User: Which surface of the target does this nanobody cover? The target is TsaE, a tRNA threonylcarbamoyladenosine biosynthesis protein from Synergistaceae.

Target sequence: MRLLKSCVNSFSIISESQDDTFAAGRALGEALYPGLLALLKGGLGMGKTRFVQGIGGAVGYDRVKSPTFVIMNEYDAAVPFLHVDLYRLESEEEIDALGIEEYLDDGFAAAVEWAERWSERPEDRVEIEFLPVPGDEDARVLVFEAFGEKETELLALVKRALFPGKDE

Starting nanobody: EVQLVESGGGLVQPGGSLRLSCAASGFKHKSYAMSWVRQAPGKGLEWVATIYVRGGKTDYVDSVKGRFTISRDNAKKSLYLQMNSLRAEDTAVYYCAKLRVRDKTIDYRGQGTLVTVSS

A model of the two together, with the target as the first chain:
Amino acid sequence: MRLLKSCVNSFSIISESQDDTFAAGRALGEALYPGLLALLKGGLGMGKTRFVQGIGGAVGYDRVKSPTFVIMNEYDAAVPFLHVDLYRLESEEEIDALGIEEYLDDGFAAAVEWAERWSERPEDRVEIEFLPVPGDEDARVLVFEAFGEKETELLALVKRALFPGKDE
Amino acid sequence: EVQLVESGGGLVQPGGSLRLSCAASGFKHKSYAMSWVRQAPGKGLEWVATIYVRGGKTDYVDSVKGRFTISRDNAKKSLYLQMNSLRAEDTAVYYCAKLRVRDKTIDYRGQGTLVTVSS
């Protein structure tokens, strides 16, 4: 795992394996707070679910599964955790009816896969984009971007957890 | 604390119209689906209509479809019910409520607003 780029409210990494993607998810899972919304964007097989499995590992769940067919899974933890997959939804009205914002207000943190389908999303959020690395089937670029003050602080914590001892 | 304050009720003849309003405070109202419920004299609560968080999705009980329109203004923290073609069976106290979509719990707190439809 390597750090590529770092700014105040964003950073990007190369994940060289599924274990790197899991470790990045675990770092975010160790820093969860009530009301955190993480939006995961990227194509099929890009590692979004593996990242969420990392979050699950941090909060004590070893067998987080994609909720593609059931839409949402709840995980009971100190910060309760909601895992959402928007792949099967075809409209904003269907997304609105899920009540994701209600969960956030109730103290859940949420990770939402296929977040590209959600155009009218909450203002305060973290976005993670999963991009392929040309010529390397196992590598991914993960681009983290924060929208909001708490989210910017979260990304600083995640980056420090993944790259301890970096001055920047 | 959660506050829901209903207004706009009154006496109206059959076929008439009323517009109900609800002022919401003490919670993140834009994060919740909102509903109108009503209670006719001597009867239990009946769900009337729901509007979801961005206002694009609405649902109505069959008896009011085509006559009632639910709307919301998130900037004004307000919920509305436009009631047209009123009938005697619409006579009730109307309550504004927040809906917990997670478990379908309807939470109403106000005194309601009385609608009386009478000749």
């Amino acid at each position: 795992m390597r750090l590529l780029k770092s700014c105040v409210n964003s950073f990007s990494i190369i994940s060289e394996s599924q274990d790197d993607t899991f470790a990045a998810g675990r770092a975010l899972g160790e820093a969860l707070y009530p009301g955190l919304l993480a939006l995961l964007k990227g194509g099929l097989g890009m590692g979004k679910t593996r990242f969420v499995q990392g979050i699950g590992g941090a909060v004590g769940y070893d067998r987080v599964k994609s909720p593609t067919f059931v839409i949402m899974n709840e995980y009971d933890a100190a910060v309760p955790f909601l895992h959402v997959d928007l792949y099967r939804l075809e409209s904003e009205e269907e997304i609105d009816a899920l009540g994701i914002e209600e969960y956030l207000d109730d103290g859940f943190a949420a990770a939402v896969e296929w977040a590209e389908r959600w155009s009218e999303r909450p203002e305060d959020r973290v976005e993670i984009e999963f991009l392929p690395v040309p010529g390397d089937e196992d590598a991914r670029v993960l681009v983290f971007e924060a929208f909001g003050e708490k989210e910017t602080e979260l990304l600083a914590l995640v980056k420090r957890a993944l790259f301890p001892g970096k001055d920047e | 604390e959660v506050q829901l304050v209903e207004s706009g009720g009154g006496l109206v003849q059959p076929g008439g119209s009323l517009r109900l309003s609800c002022a919401a405070s003490g919670f993140k109202h834009k994060s919740y689906a909102m509903s109108w419920v009503r209670q006719a004299p001597g009867k239990g609560l009946e769900w009337v209509a729901t509007i979801y968080v961005r206002g694009g999705k609405t649902d109505y009980v069959d008896s009011v479809k085509g006559r009632f329109t639910i709307s919301r203004d998130n900037a004004k923290k307000s919920l509305y019910l436009q009631m047209n073609s009123l009938r005697a069976e619409d006579t009730a106290v109307y309550y504004c409520a927040k809906l917990r979509v997670r478990d379908k719990t309807i939470d109403y707190r106000g005194q309601g607003t009385l609608v009386t439809v009478s000749s």

Reply: It covers a largely helical, acidic patch. The binder's CDR1 lies over target E101, E102, D105 and D106, CDR2 over E93, D96 and A97, and CDR3 reaches from E102 to E74 and F108. Numbering is sequential along each chain, with no antibody scheme. All structures and effects here come from a prediction model, and nothing is measured in a lab.

User: Taking the start as our template, which direction does predicted binding move with Y32H?

Reply: Downward. In CDR1, Y32 rests against target E102 and D105 and hydrogen-bonds to D105 and D106. The mutant has no reliable pose, so it is only an inference that the shorter histidine cannot reach those acids.

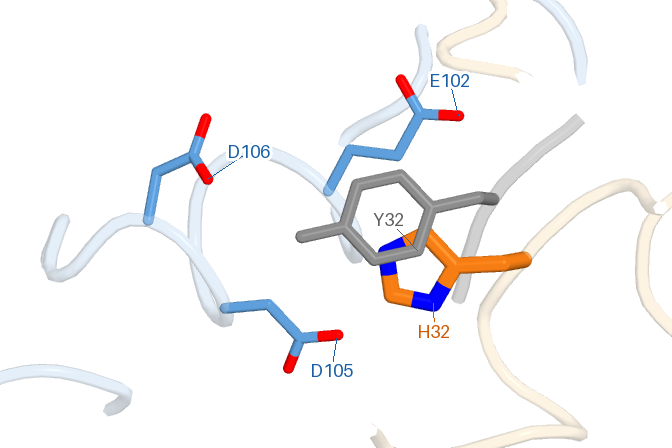
Y32H near target E102, D105 and D106, with the old side chain gray, the new one orange and target residues blue. Throughout, dashed lines are the polar contacts of just the one model drawn; the description keeps to bonds found in a majority of the models.

User: What happens to modelled binding if we go with G56K?

Reply: It improves, and this mutant becomes the template. The CDR2 glycine only grazes target E93. Lysine lies along E92, E93, D96 and E120, forming a salt bridge with E120 and a backbone hydrogen bond to D96. A long, positive side chain plausibly suits this cluster of acids. Nearby, binder V53 trades its packing against D96 for a backbone hydrogen bond.

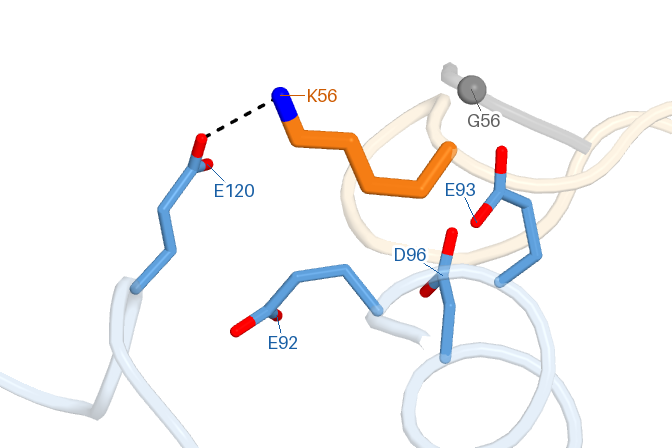
G56K with target E92, E93, D96 and E120.

User: Any predicted binding penalty from V53G?

Reply: None; it is a predicted bonus, and G53 joins the template. This CDR2 position keeps its backbone bond to target D96 while giving up contact with E101, and some packing elsewhere disappears too. Those losses don't explain the gain, though glycine may let the loop bend more comfortably.

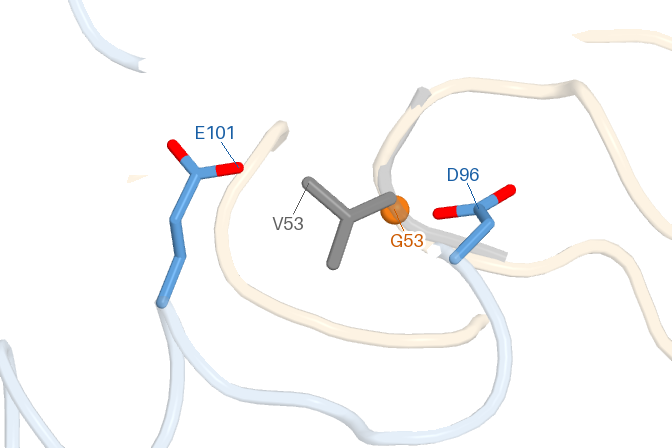
V53G with target D96 and E101.

User: If the Y52H mutant were built, would it be expected to beat the template?

Reply: Probably not; it is predicted to fall far short. Y52 in CDR2 sits against target D96 and A97, and with histidine the binder cannot be placed with confidence. The smaller, more polar ring may cover that spot poorly.

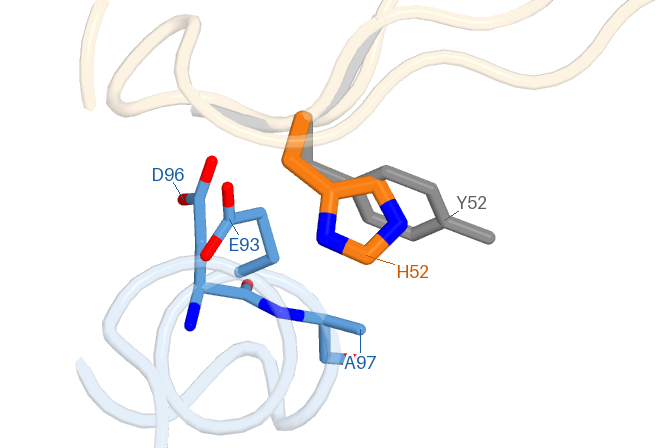
Y52H laid onto the template's pose, with target E93, D96 and A97.

User: Does R54I weaken or strengthen the modelled grip?

Reply: It weakens it in the model. R54 in CDR2 forms a salt bridge with target E101 and a hydrogen bond to the backbone of E120. Isoleucine keeps the D96 contacts and touches E120, but can make neither polar link. Binder K30 picks up E101, apparently without making up the loss.

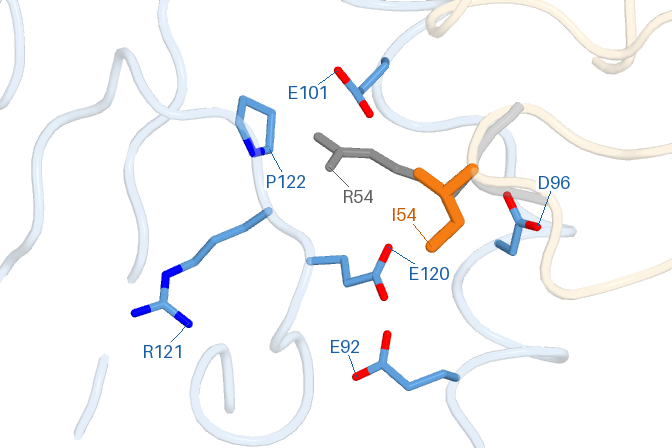
R54I with target D96, E101 and E120 among the surrounding residues.

User: Is the V101F mutant predicted to be a better binder than the template?

Reply: No, it is predicted to be far poorer. V101 in CDR3 bonds through its backbone to target E102. Phenylalanine touches E102, Y103 and D106, but that bond goes, as do binder R102's backbone bond to E102 and R100's salt bridge with D106. The bulky ring seems to push the loop out of position.

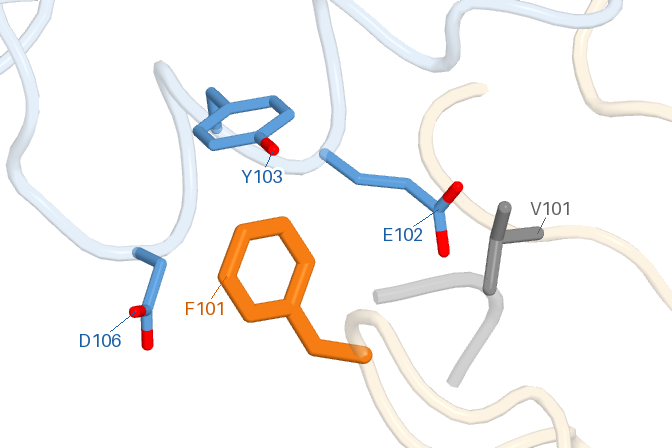
V101F with target E102, Y103 and D106, the old binder laid onto the new pose.

User: Which way does computed binding move with S31G/R54K?

Reply: Sharply downward. In CDR1, glycine keeps serine's backbone bond to target E102 but loses its contact with E101. In CDR2, lysine preserves the E101 salt bridge but drops the bond to the E120 backbone. Either loss could matter, and this pair cannot separate them.

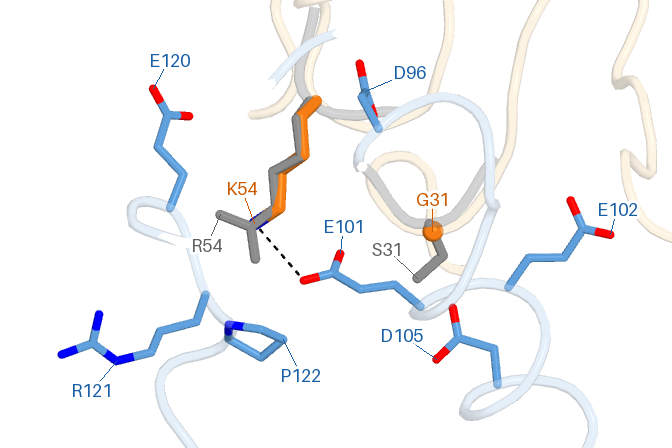
S31G/R54K with target residues including D96, E101, E102 and E120.

User: What happens if we go with V101N?

Reply: Predicted binding gets much weaker. Asparagine retains the backbone bond to target E102 and adds a hydrogen bond to the backbone of A97, yet binder R102 loses its own bond to E102. Phenylalanine costs that bond too, suggesting that the compact, nonpolar valine helps hold its neighbor in place.

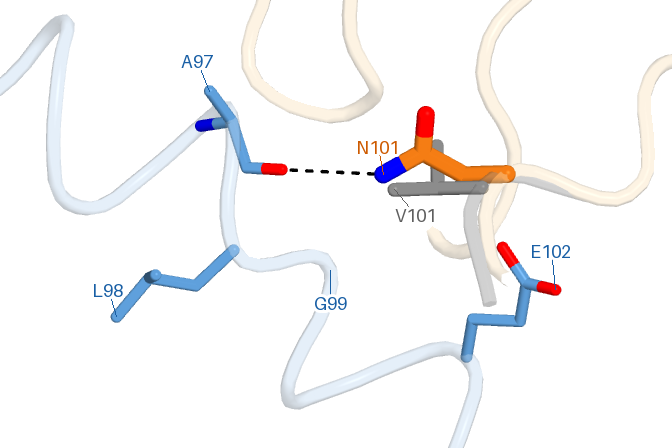
V101N with target A97, L98, G99 and E102.

User: Does K56R carry a penalty?

Reply: Yes, predicted binding drops. Arginine keeps lysine's contacts with target E92, E93 and D96 and its salt bridge with E120, so the contacts don't account for the difference.

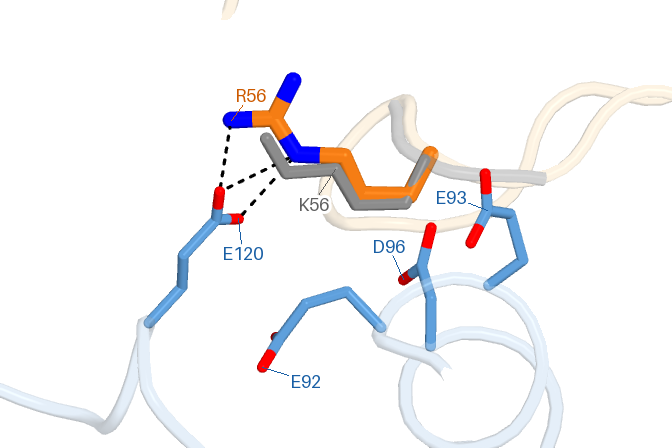
K56R with target E92, E93, D96 and E120.

User: Would a G55A/R102N mutant be expected to outdo the template?

Reply: Probably not; its computed binding falls far behind. In the template, G55 of CDR2 makes a backbone bond to target D96. R102 of CDR3 pairs with E74, bonds to E102 and leans on Y103 and F108. Alanine might strain the turn, and asparagine lacks arginine's charge and reach, but the mutant has no trustworthy pose and neither substitution is tested alone.

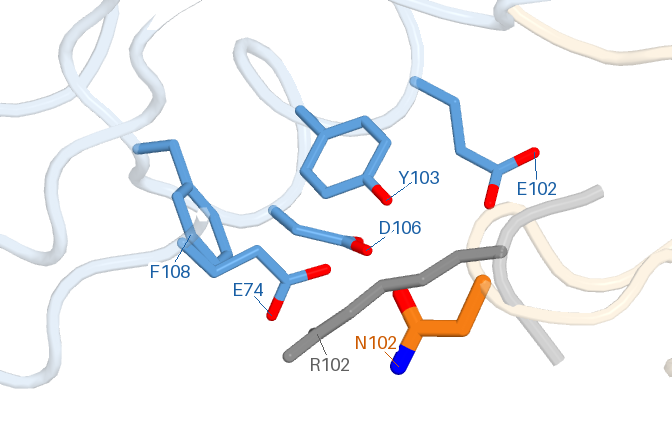
R102N laid onto the template's pose, with target E74, E102, Y103, D106 and F108.

User: Does G53P loosen or tighten the predicted grip?

Reply: It loosens it greatly in the model. Glycine's backbone bond to target D96 is lost, with proline scarcely reaching that residue, and binder R54 lets go of the E120 backbone. Proline is rigid and has no backbone NH to donate, which fits the idea that this turn needs flexibility and an available amide.

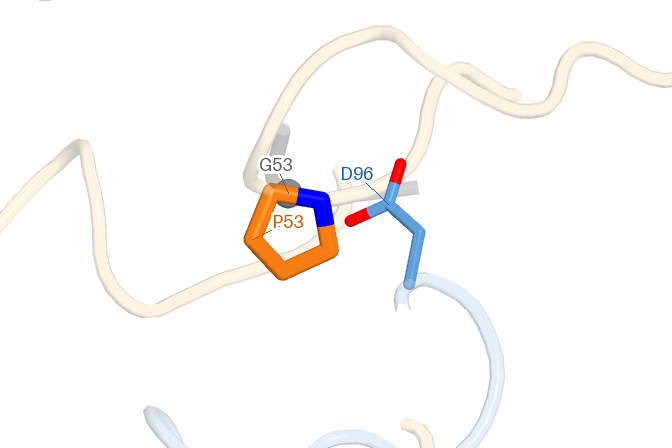
G53P with target D96.

User: Is R54Y/R100L expected to make a better binder than the template?

Reply: No, a much poorer one by prediction. It removes two arginines that form salt bridges, R54 with target E101 and R100, in CDR3, with D106. No dependable pose emerges. Losing positive charge against an acidic surface is a plausible cause, but each substitution's share is unknown.

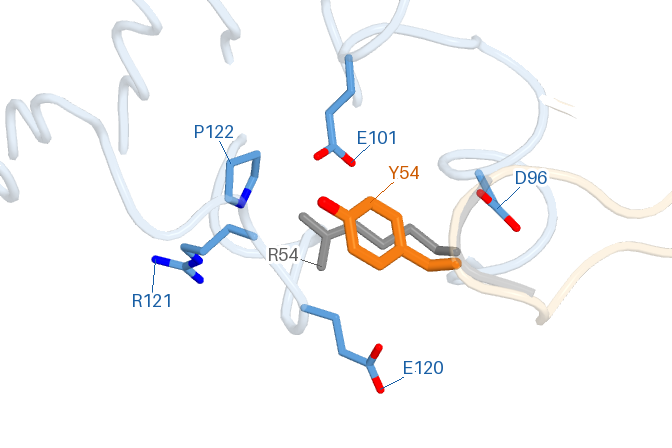
R54Y laid onto the template's pose, with target residues including D96, E101 and E120.

User: In which direction does modelled binding go with L99Y/R100Y?

Reply: Upward, and both CDR3 substitutions enter the template. Position 99 only brushes target E102, before and after. Y100 gives up arginine's salt bridge with D106 and settles against E102, while binder R102 takes over D106 and V101 gains contact with target G99. The loop may fit better as a whole, though neither tyrosine can be credited alone.

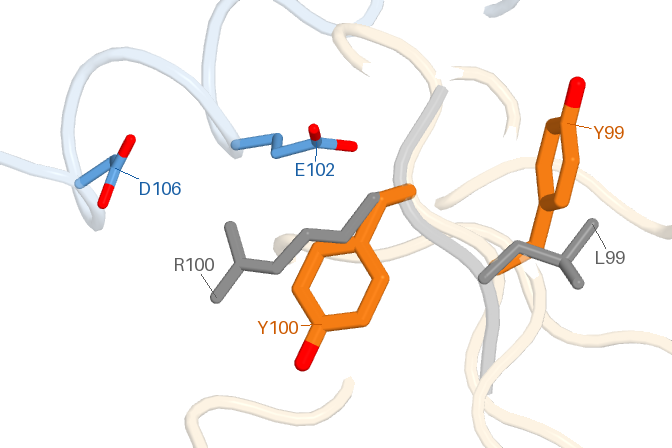
L99Y/R100Y with target E102 and D106.

User: Is there any cost to S31L/Y100R?

Reply: Yes, a large one in predicted binding. Leucine touches target E101 and D105 but lacks serine's backbone bond to E102. The restored R100 loses tyrosine's contact with E102 and reclaims D106 from binder R102. The damage could come from either loop or both.

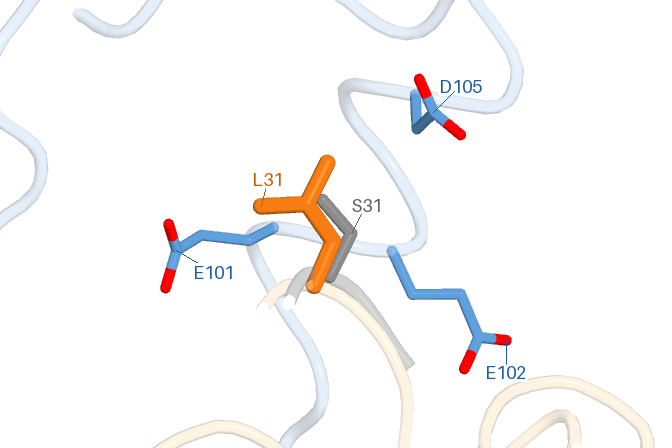
S31L with target E101, E102 and D105.

User: And what becomes of predicted binding with Y52I?

Reply: It gets much weaker. The ring lying on target D96 and A97 is gone, and the model finds no convincing placement for the mutant. Since histidine also fares badly, neither a small ring nor hydrophobicity alone seems to replace tyrosine.

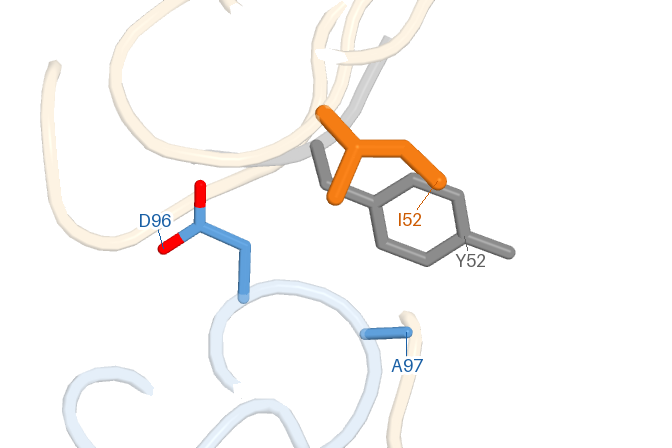
Y52I laid onto the template's pose, with target D96 and A97.

User: Which design is best overall?

Reply: The one carrying V53G/G56K/L99Y/R100Y. It is predicted to bind far better than the start, with a confidently modelled interface.

Its sequence: EVQLVESGGGLVQPGGSLRLSCAASGFKHKSYAMSWVRQAPGKGLEWVATIYGRGKKTDYVDSVKGRFTISRDNAKKSLYLQMNSLRAEDTAVYYCAKYYVRDKTIDYRGQGTLVTVSS

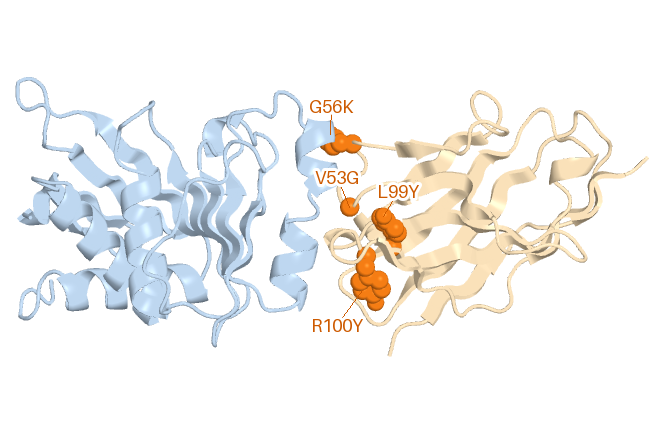
The whole final complex, with the target pale blue, the binder pale orange and side chains that differ from the start as orange spheres.

User: So what does this target want from a binder?

Reply: The predictions favor specific positive side chains facing its acids: binder R54 at target E101, K56 at E120, and probably R102 at E74 and D106. Charge alone is not enough, since lysine beats arginine at 56, and tyrosines at 99 and 100 together beat leucine and arginine.

They also favor backbone hydrogen bonds, from binder positions 53 to 57 onto target D96 and from S31, V101 and R102 onto target E102. Glycine at 53 and valine at 101 appear to support those bonds, while tyrosines at 32 and 52 supply broad rings for packing.

They argue against smaller replacements for those two tyrosines, proline at 53, a nonpolar residue at 54, and a bulky or polar one at 101, even when it adds contacts of its own.